Binding the anti-sigma factor antagonist of Actinomycetes posed a problem of mixed chemistry. At the site studied here, helices and loops placed oily side chains, which prefer to be buried, beside polar and charged groups, which need a partner once water is displaced. A nanobody had to accommodate both. Every structure and outcome below came from computation, and none from measurement.

Target sequence: MIEFTNETLANGVGVIRPVGRLNMVSAPHLGANIDALISDGTVRLVVDLAGTDFIDSSGLGALITGLKKTRQAGGDLRLANPTAQITAVLEMTNLNKVLQPVATVDGAY

Starting nanobody: QVQLVESGGGMVQPGGSLRLSCAASGFTYNGGWSSWVRRAPGKGPEWVSTIIPSADFTSYADSVKGRFTISRDNAKNTLYLQMNSLKPEDTALYYCARESGDYDRPSKLHWGQGTQVTVSS

Co-folded model of the target and the binder:
């Protein structure tokens, strides 16, 4: 089971917080949250991974697709607060160069 | 039972080409990321390339960009690495790795047994 909270910061940045696991079941929900924010005109996004304790290829795919969509809309997608497991996965796939995680939500933009 | 079997290695002169294959069986999800990793004599593992089919995404180590191409044939469930303009420093045991998606458990990274590539004059 995964939960999402969304907020828009004062500077217009949209924050998505997945709490739980980003896997085959939950990745479409992350995609839907990203799509909804873009449709509302929020194109600078941060995915706050502080509550995310697991990610697999489905979760990575949703993040990559979200990055492509936000850049196409004139914005960007960034990651904050990756756990040790997520950091290891990003390094093993070399996606840390593409998704460029940062330590905090405030540091993302 | 999941299996990864690499093939296509061998000995080749500098400037030559090889195509490595990694036949996968027993996987139920085709969108998982796959990677090639190599281990040169006396060195630790070095990541070479990754493909994530669900995101239409490929990436390469700087040392192989422009020379190597990763691809995947979903109908044959086979991962490929086309290696061109090979150099002696490409000599290594090449492994394929594939992440299996799983509904309720930690994803597991599966490895093949490796195929040897030797580039020497």
């Amino acid at each position: 089971m995964i939960e999402f909270t969304n907020e828009t910061l004062a500077n217009g940045v949209g924050v998505i917080r997945p709490v739980g696991r980003l896997n085959m079941v939950s990745a479409p929900h992350l995609g839907a949250n990203i799509d909804a924010l873009i449709s509302d005109g929020t194109v600078r996004l941060v995915v706050d991974l502080a509550g995310t304790d697991f990610i697999d290829s489905s979760g990575l795919g949703a993040l990559i697709t979200g990055l492509k969509k936000t850049r196409q809309a004139g914005g960007d997608l960034r990651l904050a607060n990756p756990t040790a497991q997520i950091t290891a996965v990003l390094e093993m796939t070399n996606l840390n160069k593409v998704l460029q995680p940062v330590a905090t939500v405030d540091g993302a933009y | 039972q999941v299996q990864l079997v690499e093939s296509g290695g061998g000995m080749v002169q500098p400037g030559g080409s090889l195509r490595l294959s990694c036949a996968a069986s027993g996987f139920t999800y085709n969108g998982g990321w796959s990677s090639w990793v190599r281990r040169a004599p006396g060195k630790g593992p070095e990541w070479v390339s990754t493909i994530i089919p669900s995101a239409d995404f490929t990436s390469y180590a700087d040392s192989v960009k422009g020379r190597f191409t990763i691809s995947r044939d979903n109908a044959k469930n086979t991962l490929y690495l086309q290696m061109n303009s090979l150099k002696p420093e490409d000599t290594a045991l090449y492994y394929c790795a594939r992440e299996s998606g799983d509904y309720d458990r930690p994803s597991k990274l599966h490895w093949g047994q490796g195929t040897q590539v030797t580039v020497s004059s």

Residues were numbered sequentially along each chain, without an antibody scheme. All mutations were in the binder, and each trial was compared with the baseline, the best design up to that point.

The first trial made S107N in CDR3, where serine grazed target F54, I55 and D56. The prediction was essentially unchanged, so the starting design remained the baseline. Asparagine found no lasting contact, suggesting that the serine had contributed little.

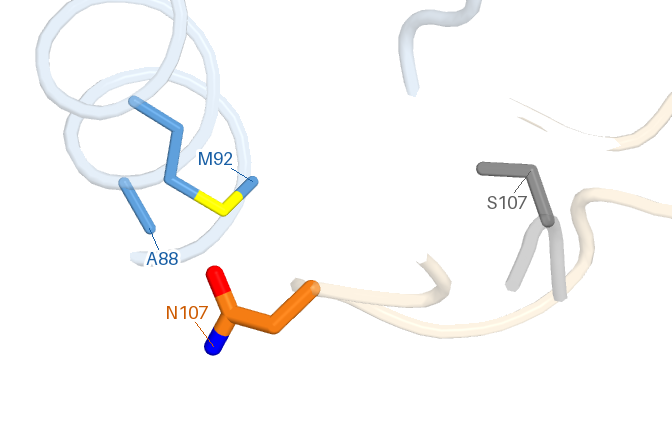
S107N near target A88 and M92, with the old binder overlaid on the new pose, the old side chain gray, the new one orange and target residues blue. Here and below, any dashes link polar atoms that lie close in one sampled model; the description keeps to bonds found in a majority of the models.

Trial 2 paired G101E with Y103N in CDR3. The glycine had brushed target D56, while the tyrosine lay against target V25 and hydrogen-bonded through its backbone to target N23. The pair came out level and was not kept. E101 made no stable contact, and N103 rested on target M24. Elsewhere, binder T50 settled against target T93, and binder D56 lost its backbone bond to target K68. Gains and losses may have cancelled.

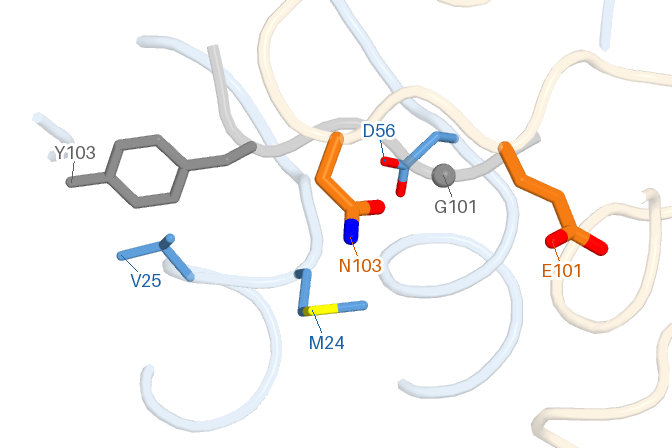
G101E and Y103N beside target M24, V25 and D56.

In trial 3, W33S replaced a CDR1 tryptophan that pressed against target S57 and T93. The calculation disfavored it. No reliable pose emerged, but serine was plausibly too small to fill the space left by the ring.

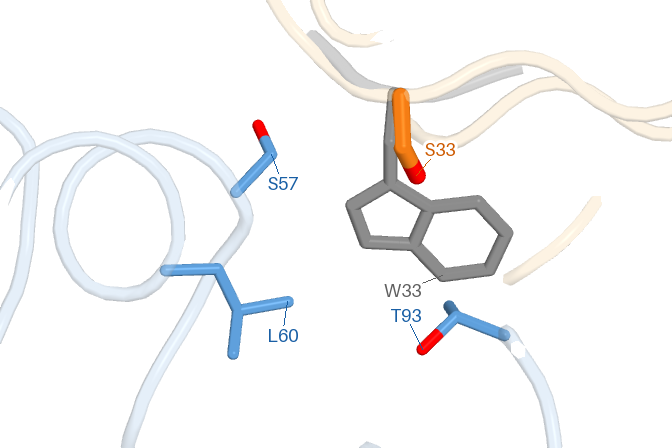
W33S with target S57, L60 and T93.

Trial 4 combined F57A in CDR2 with Y103W. The phenylalanine had covered target I64 and L95, and the tyrosine had met target N23 and V25. This variant came out behind in the prediction and could not be placed with confidence. Uncovering the hydrophobic helical patch was a likely cost, although neither mutation was tested alone.

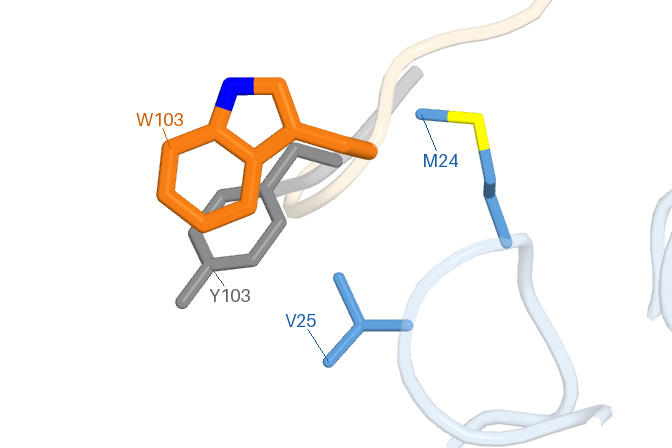
Y103W next to target M24 and V25.

Trial 5 introduced G101L and Y103E, changing the glycine near target D56 and the tyrosine at target N23 and V25. The pair was strongly favored by the calculation and became the baseline. L101 nestled against target M24 and D56, while E103 only skimmed target N23, M24 and V25. Leucine probably buried surface that glycine had left open, but its share could not be separated from the glutamate's.

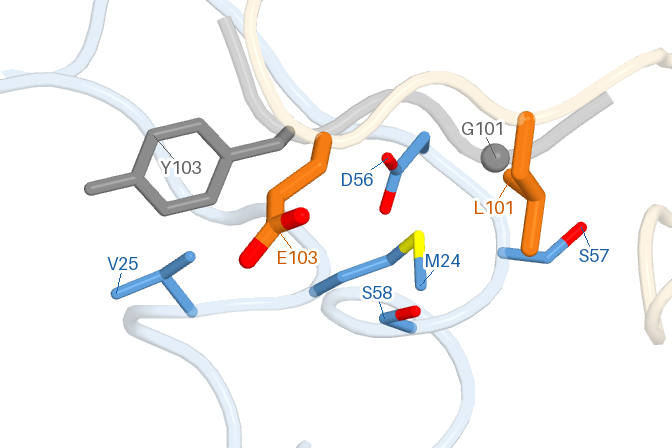
G101L and Y103E among target M24, V25, D56, S57 and S58.

In trial 6, S107T added a methyl group to a serine in light contact with target F54 and D56. It came out behind in the prediction. Yet threonine sat more closely against both residues, and binder E99 gained packing with target S57. The contacts did not explain the result.

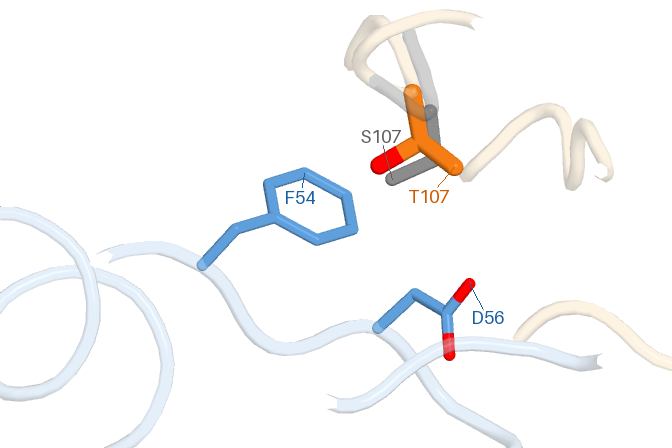
S107T beside target F54 and D56.

Trial 7 joined G32E in CDR1 to S54N in CDR2. The glycine had just reached target S57, and the serine had hydrogen-bonded to that residue's backbone. The calculation heavily disfavored the pair and gave no dependable pose. Glycine fits spaces and backbone shapes that other residues cannot, so glutamate may have crowded the site, though this trial alone could not assign blame.

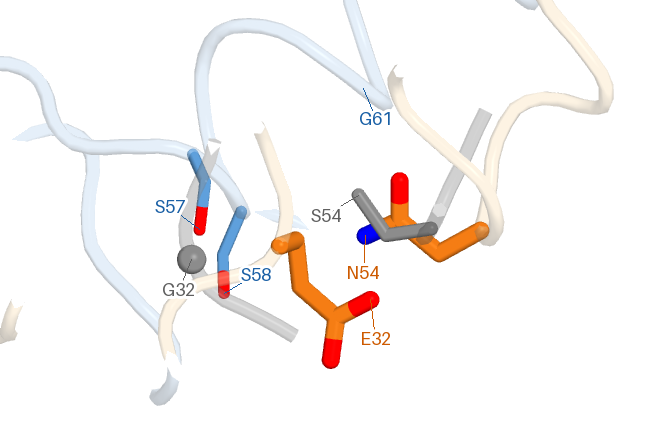
G32E and S54N near target S57, S58 and G61.

Trial 8 made two CDR2 mutations, S54G at the serine bonded to the backbone of target S57 and S59D at one that grazed target T93. The calculation had no clear preference, and the baseline stood. G54 gave up the bond, and D59 only brushed target V98. That bond therefore seemed dispensable, perhaps because water could replace it.

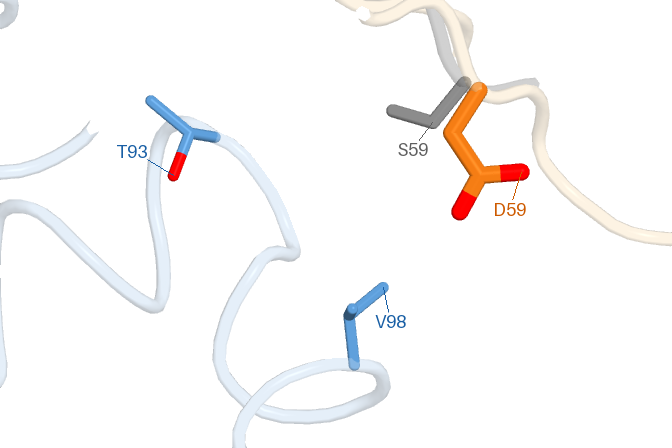
S59D with target T93 and V98.

T50I, in trial 9, altered a CDR2 threonine that leaned on target T93 and hydrogen-bonded to its backbone. The variant drew level in the prediction and was set aside. Isoleucine kept the packing without the bond, and binder E103 gained a backbone bond to target N23. Filling this space may have mattered more than supplying a hydroxyl.

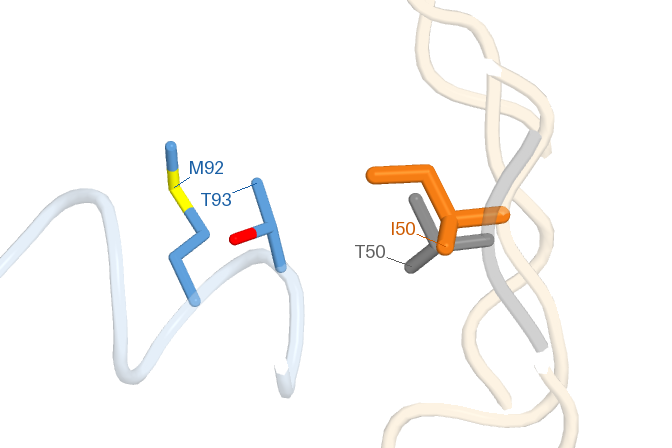
T50I next to target M92 and T93.

Trial 10 tested S54N alone, again at the serine bonded to the backbone of target S57. It was neither favored nor disfavored, and the baseline stayed. Asparagine made the same bond. This pointed to G32E, alone or in combination, as the trouble in trial 7.

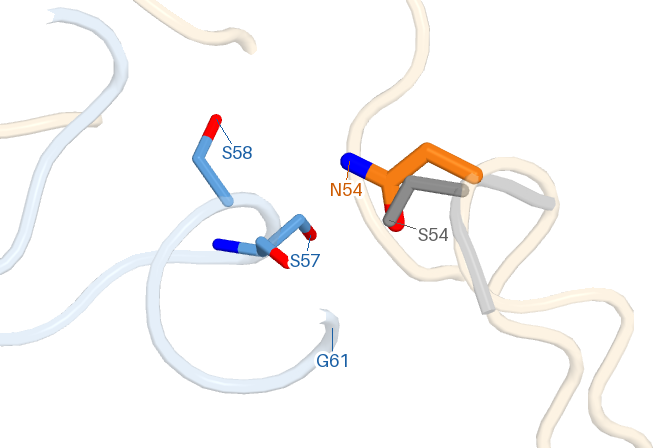
S54N beside target S57, S58 and G61.

In trial 11, W33T replaced the tryptophan, which in this baseline touched target S57, M92 and T93 and bonded to S57 through its own backbone. The mutation was disfavored by the calculation. Threonine preserved the backbone bond but lost the packing, suggesting that, like serine, it was too short.

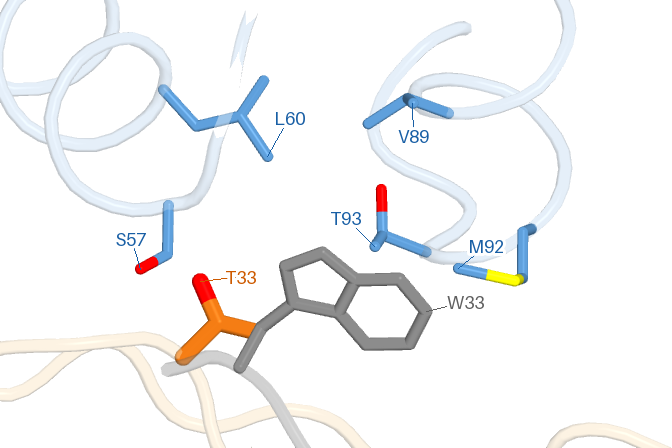
W33T among target S57, L60, V89, M92 and T93.

Trial 12 made W33H at the same tryptophan, against target S57, M92 and T93. It came out ahead in the prediction and was carried forward. Histidine kept the backbone bond and the packing with target T93 while adding a side-chain hydrogen bond to target S57. Binder E103 also gained a backbone bond to target N23. A compact, polar ring apparently suited these hydroxyl-bearing neighbors.

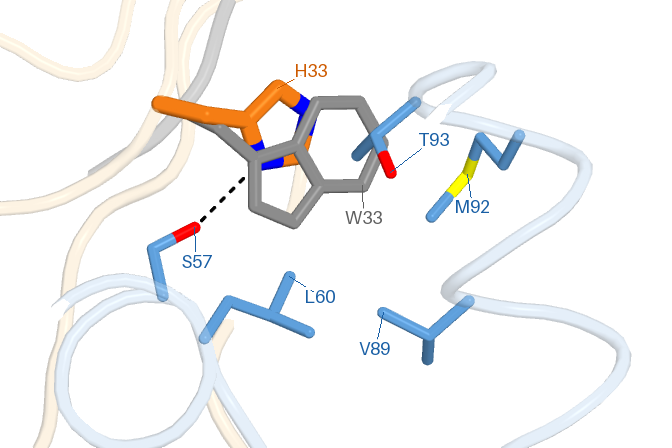
W33H among target S57, L60, V89, M92 and T93.

Trial 13 coupled F57Y with D102Y in CDR3. The phenylalanine had rested on target I64, L95 and V98, while the aspartate skimmed target N23, M24 and D56. The calculation favored the pair, and both entered the baseline. Y57 still covered target I64 and L95 and also hydrogen-bonded to the backbone of target T93, whereas Y102 remained peripheral. Binder S59 gained a bond to target N94, although H33 lost its side-chain bond to target S57 and binder A55 left target G61. The added hydroxyl at binder position 57 offered a plausible explanation, but it was not isolated.

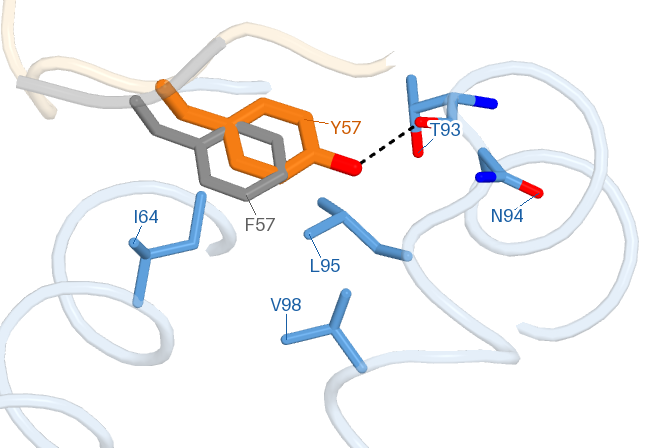
F57Y with target I64, T93, N94, L95 and V98.

In trial 14, Y57R and Y102R replaced both tyrosines, the first engaged with target I64, L95 and T93, the second loosely beside target N23, M24 and D56. The variant came out far behind in the prediction, with no trustworthy pose. A positive charge on the hydrophobic patch, near target K68, was probably costly, though R102 may have contributed.

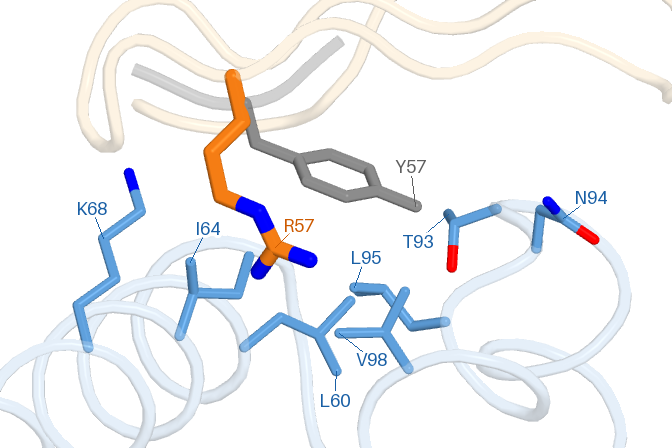
Y57R overlaid on the earlier design's pose, with target L60, I64, K68, T93, N94, L95 and V98.

Trial 15 made L101W at the leucine lying against target M24 and D56. It was strongly disfavored by the calculation. The binder could not be positioned reliably, perhaps because the broad, rigid indole did not fit where leucine had.

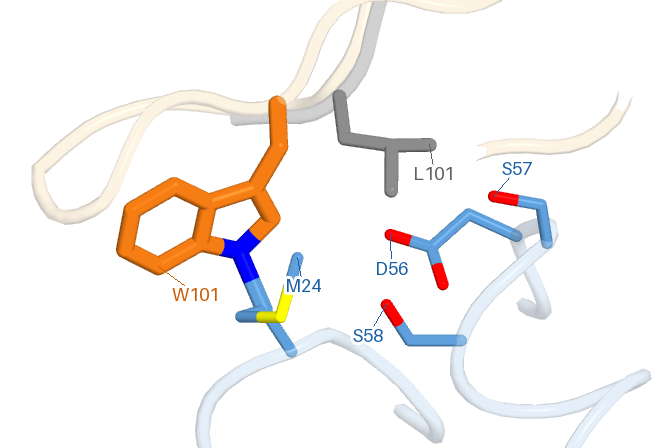
L101W near target M24, D56, S57 and S58.

Trial 16 applied Y57E and Y102D to the tyrosine at target I64, L95 and T93 and the one near target N23, M24 and D56. In the prediction, this pair came out far behind. E57 touched target I64 and formed a salt bridge with target K68, but lost target L95 and T93, while D102 grazed target M24 and D56. Binder S59 lost its bond to target N94, though binder H33 and S54 gained bonds to target S57 and binder I52 met target L95. Since aspartate had occupied position 102 in earlier baselines, E57 was the likelier cause, its salt bridge seemingly a poor trade for a buried ring.

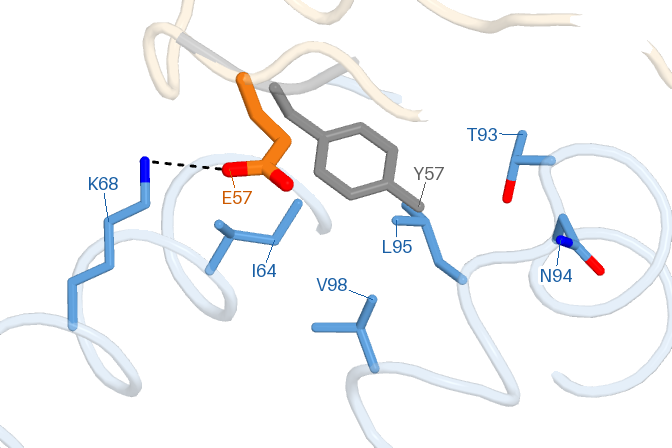
Y57E with target I64, K68, T93, N94, L95 and V98.

The best design was that of trial 13, carrying W33H, F57Y, G101L, D102Y and Y103E. It came out far ahead of the start in the prediction, and its interface was modelled with moderate confidence.

Final nanobody: QVQLVESGGGMVQPGGSLRLSCAASGFTYNGGHSSWVRRAPGKGPEWVSTIIPSADYTSYADSVKGRFTISRDNAKNTLYLQMNSLKPEDTALYYCARESLYEDRPSKLHWGQGTQVTVSS

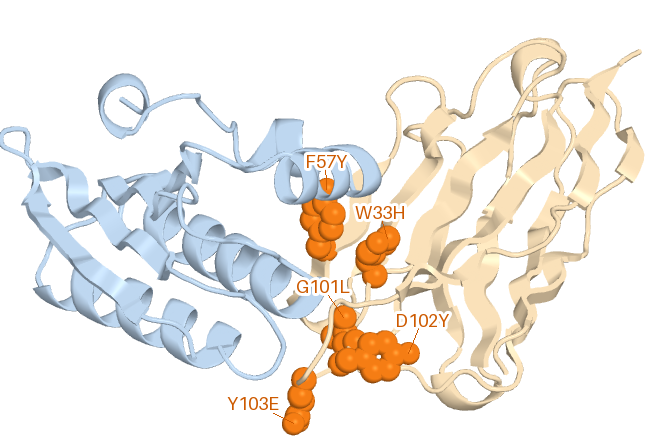
The whole final complex, with the target pale blue, the binder pale orange and side chains that differ from the start as orange spheres.

Overall, the predictions favored a binder with well-sized side chains at three positions. Position 33 called for a ring against target S57 and T93, with histidine preferred to tryptophan. Position 57 suited an aromatic over target I64 and L95, and tyrosine there also reached the backbone of target T93. Position 101 suited a medium hydrophobe, leucine, against target M24 and D56. The gains at the last two came in paired mutations, so their individual credit remained an inference.

Around that core, binder W47, T50 and S59 met the target stretch from M92 to N94, and binder A55 met target I64 and K68. In CDR3, E99 bonded to target S57, E103 lay along target N23 to V25, and P106 rested on target F54. Binder positions 50 and 54 tolerated the substitutions tried. The predictions argued against small polar residues at binder position 33, tryptophan at 101 and threonine at 107, and probably against alanine or a charge at 57 and glutamate at 32. They favored keeping the hydrophobic patches covered, with polar bonds added where that cover was preserved.